User: A proline sits within a helix at a surface site on antibiotic biosynthesis monooxygenase from Pseudorhodobacter. That enzyme is the target, and the binder is an 87-residue miniprotein.

The target sequence is: MVLTILAQIQAVPGKEDALIAEMHKLIAATRQEAGCLQYDMHRDNDKPGFFMFYENWETRDLWLDHMKAPHLAAYNAATKGWIESLTLNEMTRVG

The starting binder is: GGLFDLSEENRIIAEVIILAAIIYIEALREGEDLEEPYVRSARRWLENAKNKGLYPALRPIIQEALDKGMDAEETTAYAMEKLEEMA

Modelled complex:
């Protein structure tokens, strides 16, 4: 069953552009993962430090592989201290 | 350049290949469970990624660095240096 992920990220003030640069690297590698159907980053139009990943995965197991991916680990290391808060929701499309 | 051009995209993918390969090769050498989630994720990524021959070129360089006792950071820097010499 397809899994939808919504990840909401608040950047530390002053780190927004650096974070976007690392997010682009993460996106390039993630889109080459098995089971990645969609992996899109969005920046809030009014709050430039607020971002949202909209993701769709073929299965939850393939998303769990992503959570263990070397490029995600590299992204987390490179962005350490740049993210003020993260909220992640696992969702099922109903419409 | 060299035998192949390193675009920005290819440099990004090369770094991911190196990270995934270190995890996979070290697991093979240590006799680790290849179904361990971190190893499985690295292996599946290498199998699925469109690497344009980069992994076959990088594998012996990575093995050499690991044979010399380099850690992951040292191996990555070494392999990227060698790849740039080929470009």
């Amino acid at each position: 069953m397809v899994l939808t992920i919504l990840a909401q990220i608040q950047a530390v003030p002053g780190k927004e552009d650096a974070l976007i640069a690392e997010m682009h690297k993460l996106i390039a590698a993630t889109r080459q993962e098995a089971g990645c159907l969609q992996y899109d980053m969005h920046r809030d139009n009014d709050k430039p430090g607020f971002f949202m990943f909209y993701e769709n995965w073929e299965t939850r197991d393939l998303w769990l592989d992503h959570m263990k991916a070397p490029h995600l680990a590299a992204y987390n290391a490179a962005t350490k201290g740049w993210i003020e808060s993260l909220t992640l929701n696992e969702m099922t499309r109903v419409g | 350049g060299g035998l192949f051009d390193l675009s920005e995209e290819n440099r990004i993918i090369a770094e991911v290949i190196i990270l995934a390969a270190i995890i996979y090769i070290e697991a093979l050498r240590e006799g680790e469970d290849l179904e361990e989630p971190y190893v499985r994720s690295a292996r599946r990524w290498l199998e699925n990624a469109k690497n344009k021959g980069l992994y076959p070129a990088l594998r012996p360089i990575i093995q050499e660095a690991l044979d010399k006792g380099m850690d992951a950071e040292e191996t990555t820097a070494y392999a990227m240096e060698k790849l740039e010499e080929m470009a």

How do they meet?

Model: All structures and binding changes here come from computation, not measurement. The binder's first helix lies against the target's Lys25, Ala29, Pro70 and His71. Its second helix and the following loop reach from the target's Asp65 and Lys68 to Gln32, Glu33 and Ala34. Each binder mutant is compared with the parent sequence, the best design so far.

User: Consider phenylalanine in place of Ile12. Does it raise, lower or preserve binding?

Model: It sharply lowers predicted binding. Ile12, in the first helix, rests against the target's Lys25, and the mutant has no reliable bound structure. A rigid ring may be too bulky here.

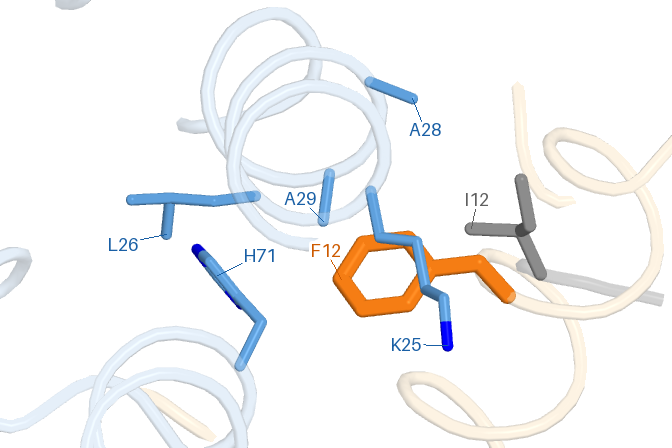
Phenylalanine in place of Ile12, overlaid on the parent pose near the target's Lys25, with the old side chain gray, the new one orange and target residues blue. Each close-up shows one of several predicted models, with close polar atoms joined by dashes; the discussion ignores those that don't recur across predictions.

User: With phenylalanine in place of Ile13, tyrosine in place of Arg40 and isoleucine in place of Asn48, does the mutant bind more tightly?

Model: No, far less tightly, by prediction, and its placement is uncertain. Ile13 only grazes the target, but in the second helix Arg40 forms a salt bridge with the target's Asp65, and Asn48 hydrogen-bonds to its Gln32 backbone. Losing either could matter, though no mutation is isolated.

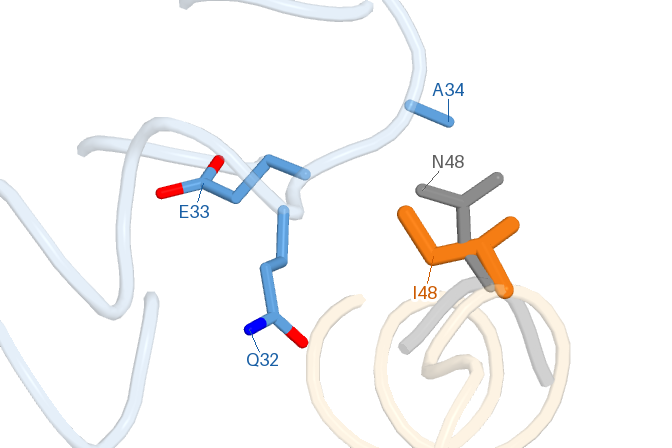
Isoleucine in place of Asn48, overlaid on the parent pose beside the target's Gln32, Glu33 and Ala34.

User: Do threonine in place of Ile13, aspartate in place of Ala20 and methionine in place of Ser41 leave affinity intact?

Model: No, predicted affinity drops steeply, with no dependable pose. Methionine lacks the hydroxyl with which Ser41 can bond to the target's Asp65 backbone, and aspartate puts charge near its nonpolar Pro70. Any of the three could be responsible.

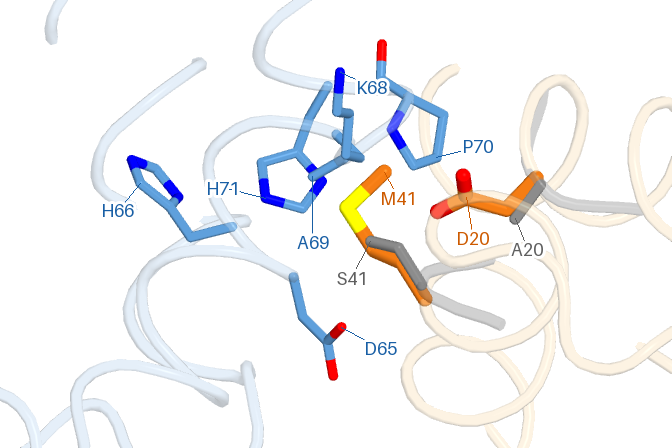
Methionine in place of Ser41 and aspartate in place of Ala20, overlaid on the parent pose near the target's Asp65, Lys68 and Pro70.

User: What does asparagine in place of Ile13 do to affinity?

Model: It greatly reduces predicted affinity and leaves the complex uncertain. Ile13 merely brushes the target's Ala28 and Gln32, so contacts explain little. Asparagine is a poor helix former and might unsettle the binder itself.

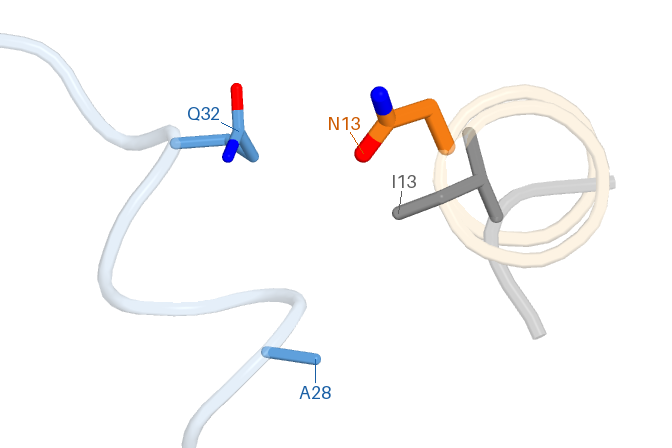
Asparagine in place of Ile13, by the target's Ala28 and Gln32.

User: Weaker or stronger: glutamate in place of Pro37, asparagine in place of Arg40 and arginine in place of Trp45?

Model: Much weaker, as modelled, with no trustworthy pose. Three second-helix contacts change together: Pro37 against the target's Lys68, the Arg40 salt bridge, and Trp45, which bonds to the target's Ala29 backbone and lies against Ala29, Gln32, Glu33 and His71. That broad ring is a plausible loss, but the effects are inseparable.

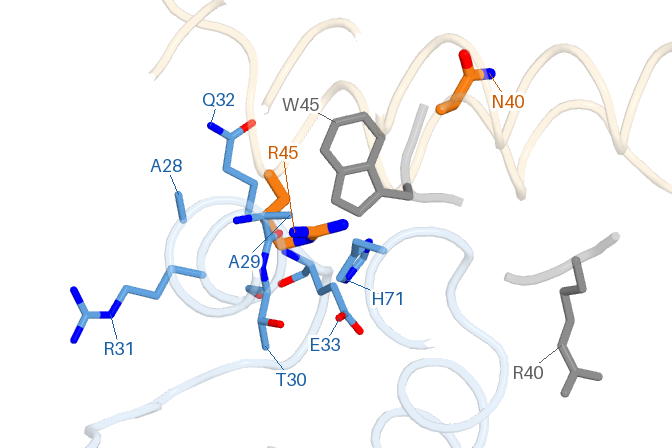
Arginine in place of Trp45 and asparagine in place of Arg40, overlaid on the parent pose with the target's Ala29, Gln32, Glu33 and His71.

User: With tyrosine in place of Ile23, would binding suffer?

Model: Yes, predicted binding suffers badly. Ile23, in the first helix, touches the target's Pro70, and the mutant finds no convincing placement. The space beside the proline may be too tight for tyrosine.

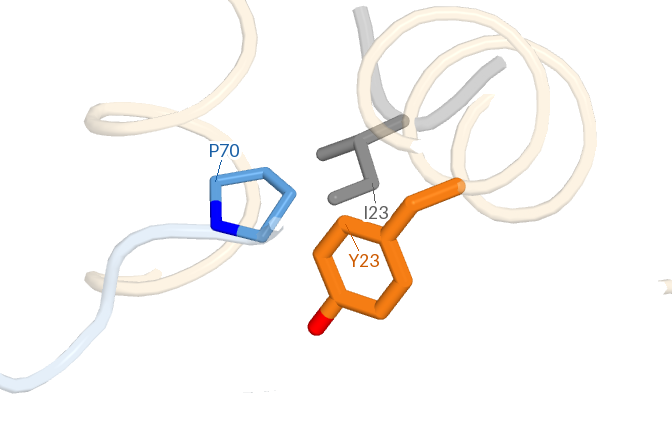
Tyrosine in place of Ile23, beside the target's Pro70.

User: Consider lysine in place of Ile12, tyrosine in place of Leu19 and methionine in place of Arg40. Is binding raised, lowered or preserved?

Model: Lowered, in the prediction, and the pose is doubtful. Lysine brings like charge toward the target's Lys25, tyrosine enlarges a first-helix contact with its Pro70, and methionine cannot form the Asp65 salt bridge. Each could contribute.

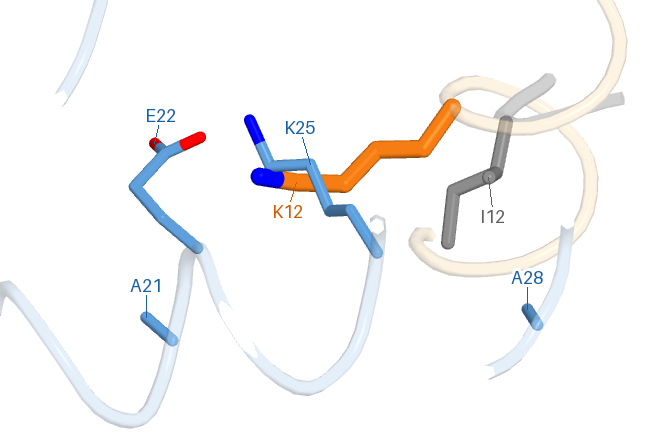
Lysine in place of Ile12, overlaid on the parent pose near the target's Glu22, Lys25 and Ala28.

User: Does the mutant with valine in place of Ile23 bind more tightly than the parent sequence?

Model: Yes, it is predicted to bind more tightly. Valine keeps the contact with the target's Pro70, which the binder's Tyr38 now also reaches, while Ser41 and Ala49 lose packing against the target's Lys68 and Gln32, respectively. A smaller nonpolar group may let the helices settle around the proline. This becomes the parent sequence.

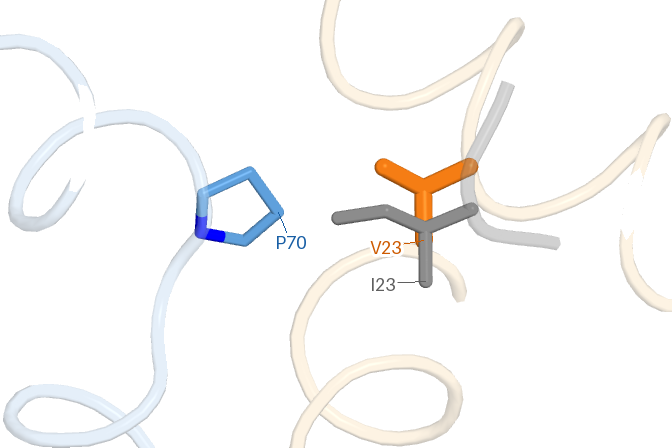
Valine in place of Ile23, beside the target's Pro70.

User: Does threonine in place of Trp45 leave affinity intact?

Model: No, computed affinity falls heavily, and no clear pose emerges. Threonine is probably too short to reach the target's Ala29 backbone or cover Gln32, Glu33 and His71 as tryptophan does.

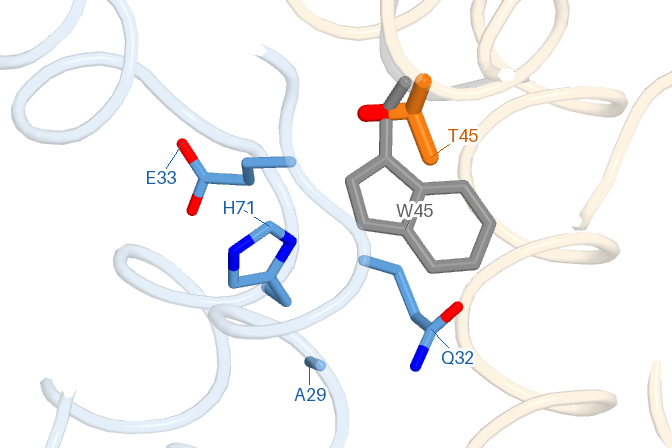
Threonine in place of Trp45, with the target's Ala29, Gln32, Glu33 and His71.

User: What does isoleucine in place of Leu19 do to affinity?

Model: It cuts predicted affinity severely, leaving the placement unresolved. Leu19 sits against the target's Pro70. Isoleucine is the same size but branches nearer the backbone, so shape seems to matter beyond greasiness.

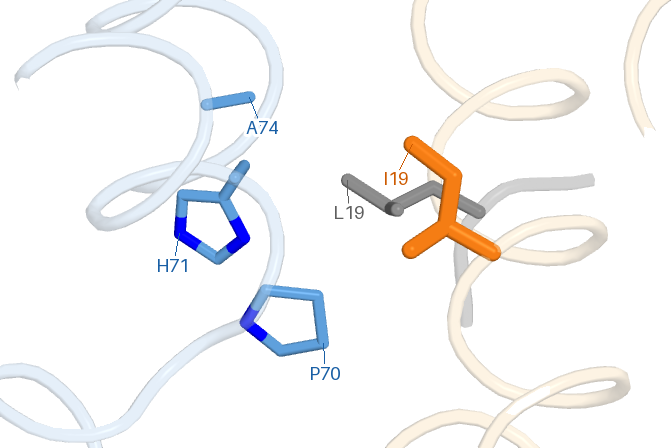
Isoleucine in place of Leu19, near the target's Pro70, His71 and Ala74.

User: Weaker or stronger: valine in place of Ala49?

Model: Much stronger, by prediction. Both side chains only skim the target's Gln32, so the contacts do not explain the gain. Valine might steady the loop after the second helix. It joins the parent sequence.

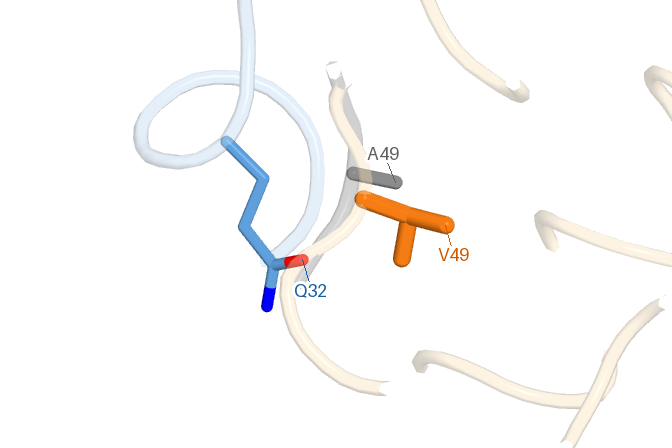
Valine in place of Ala49, near the target's Gln32.

User: With threonine in place of Val23, glutamate in place of Pro37 and phenylalanine in place of Asn48, would binding suffer?

Model: Yes, modelled binding suffers greatly, with no reliable complex. Threonine brings a hydroxyl to the target's Pro70, glutamate replaces the ring against its Lys68, and phenylalanine cannot make Asn48's bond to its Gln32 backbone. Their shares are unknown.

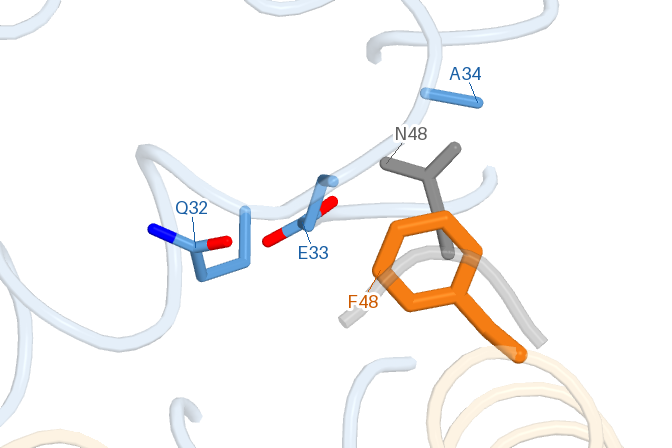
Phenylalanine in place of Asn48, by the target's Gln32, Glu33 and Ala34.

User: Consider alanine in place of Val16, glutamate in place of Tyr38 and tyrosine in place of Trp45. Is binding raised, lowered or preserved?

Model: Predicted binding is raised. Ala16, in the first helix, still touches the target's Ala29 and His71, and Tyr45 retains tryptophan's packing and its bond to the Ala29 backbone. Position 38 trades the target's Pro70 for Lys68, where negative charge may suit, although no salt bridge appears. The binder's Ile12 takes over the target's Ala28 from Ile13, and Ser41 gains packing against Asp65 and Lys68. No one mutation can be credited, and all three enter the parent sequence.

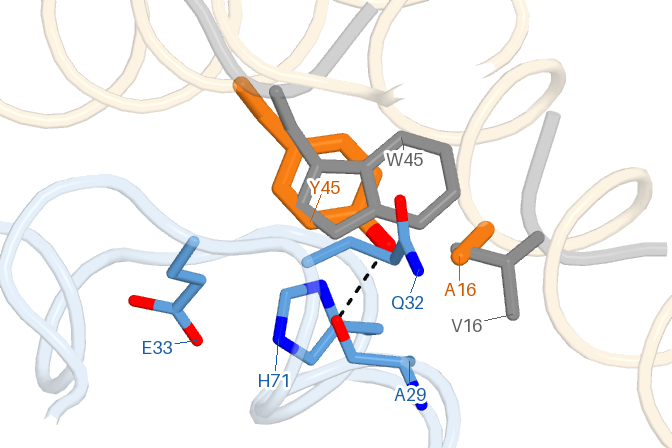
Tyrosine in place of Trp45 and alanine in place of Val16, with the target's Ala29, Gln32, Glu33 and His71.

User: Does the mutant with leucine in place of Ala42 bind more tightly?

Model: No, the prediction is far weaker binding. Leucine, in the second helix, still meets the target's Pro70, and Ile13 regains its Ala28. But the binder's Ala16 loses His71, Pro37 loses Lys68, and Arg40 loses the Asp65 salt bridge. The extra bulk may lever the surfaces apart.

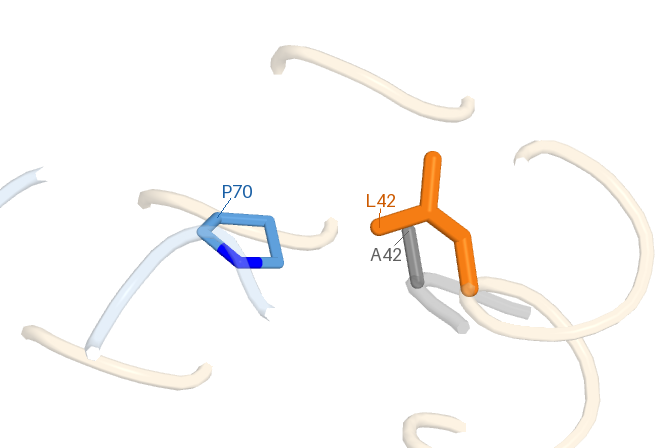
Leucine in place of Ala42, beside the target's Pro70.

User: Does leucine in place of Ala16 leave affinity intact?

Model: No, expected affinity plunges, and the pose becomes uncertain. Both alanine and valine fit against the target's Ala29 and His71, which suggests that leucine outgrows the space.

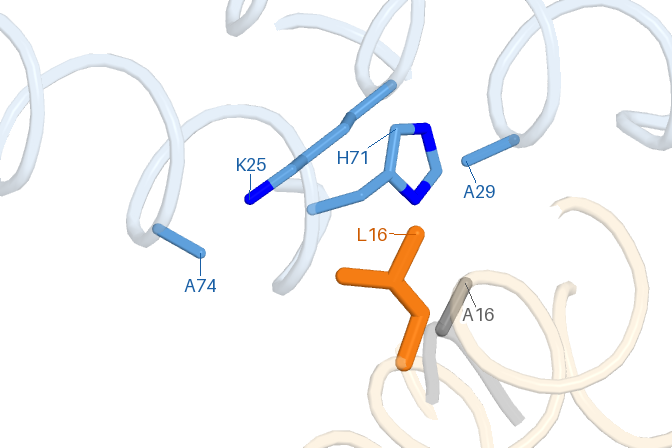
Leucine in place of Ala16, among the target's Lys25, Ala29, His71 and Ala74.

User: What do glutamate in place of Ile12, glutamine in place of Arg40 and arginine in place of Val49 do to affinity?

Model: They reduce predicted affinity a great deal. Glu12 still lies against the target's Lys25 and Ala28 but gains no salt bridge, Gln40 hardly reaches Asp65, and Arg49 makes no lasting contact. The binder's Leu19, Ser41 and Asn48 also lose packing. The missing Asp65 charge pair is one candidate cause, but is not isolated.

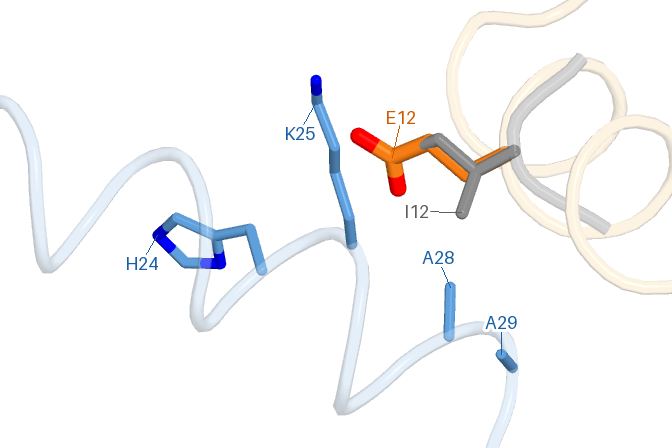
Glutamate in place of Ile12, near the target's Lys25 and Ala28.

User: Weaker or stronger: serine in place of Leu19?

Model: Weaker, as computed. Serine scarcely reaches the target's Pro70, the binder's Val23 loses that proline too, and Ala16 loses the target's Ala29 and His71. Leucine's particular shape appears to seat this stretch of helix.

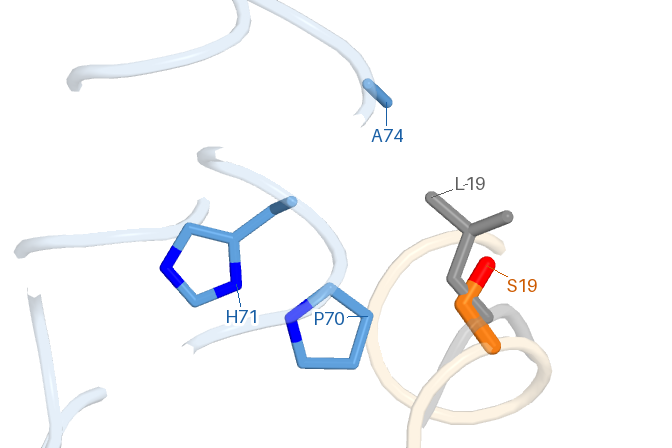
Serine in place of Leu19, near the target's Pro70, His71 and Ala74.

User: With arginine in place of Lys50, would binding suffer?

Model: No, predicted binding holds about steady. Both loop residues lie against the target's Gln32 and hydrogen-bond to it through their own backbone, which probably makes the swap harmless. The parent sequence keeps lysine.

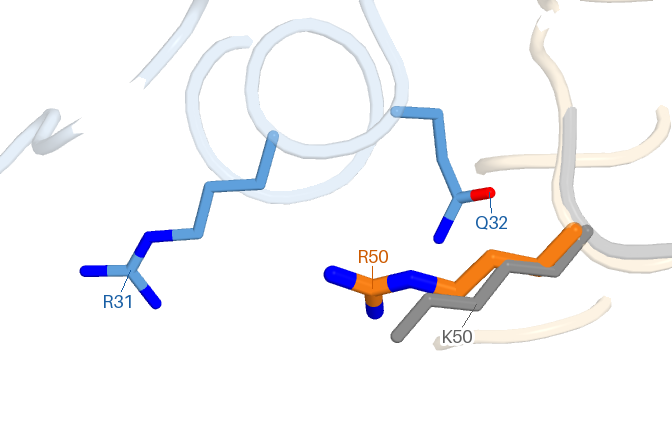
Arginine in place of Lys50, by the target's Arg31 and Gln32.

User: Which design comes out best?

Model: The one carrying Ala16, Val23, Glu38, Tyr45 and Val49. It is predicted to bind far better than the start, with a confidently modelled interface.

Its sequence is: GGLFDLSEENRIIAEAIILAAIVYIEALREGEDLEEPEVRSARRYLENVKNKGLYPALRPIIQEALDKGMDAEETTAYAMEKLEEMA

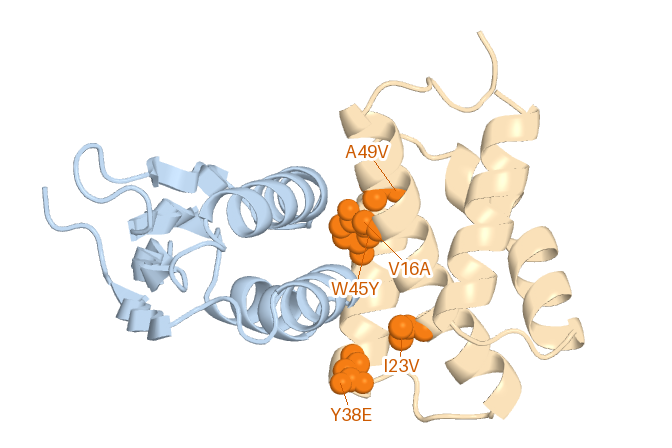
The final complex, with the target pale blue, the binder pale orange and side chains that differ from the start as orange spheres.

User: What does this target want from a binder?

Model: The predictions favor closely fitted nonpolar side chains around the target's Pro70 and His71: leucine at binder position 19, valine at 23, alanine at 42 and a small residue at 16. They favor an aromatic hydrogen-bond donor at 45, tyrosine or tryptophan, reaching the target's Ala29 backbone. They also favor isoleucine at 12 and 13, and valine at 49 for reasons the contacts leave unclear.

The best design keeps polar anchors as well: Arg40 and Arg44 pair with the target's Asp65, Ser41 bonds to its Asp65 and Ala69 backbone, and Asn48 and Lys50 bond to its Gln32. Position 50 accepts arginine too, but the other anchors are never changed alone, so their individual worth is uncertain.

The predictions argue against added bulk at 12, 16, 23 and 42, asparagine at 13, isoleucine or serine at 19, and a short side chain like threonine at 45.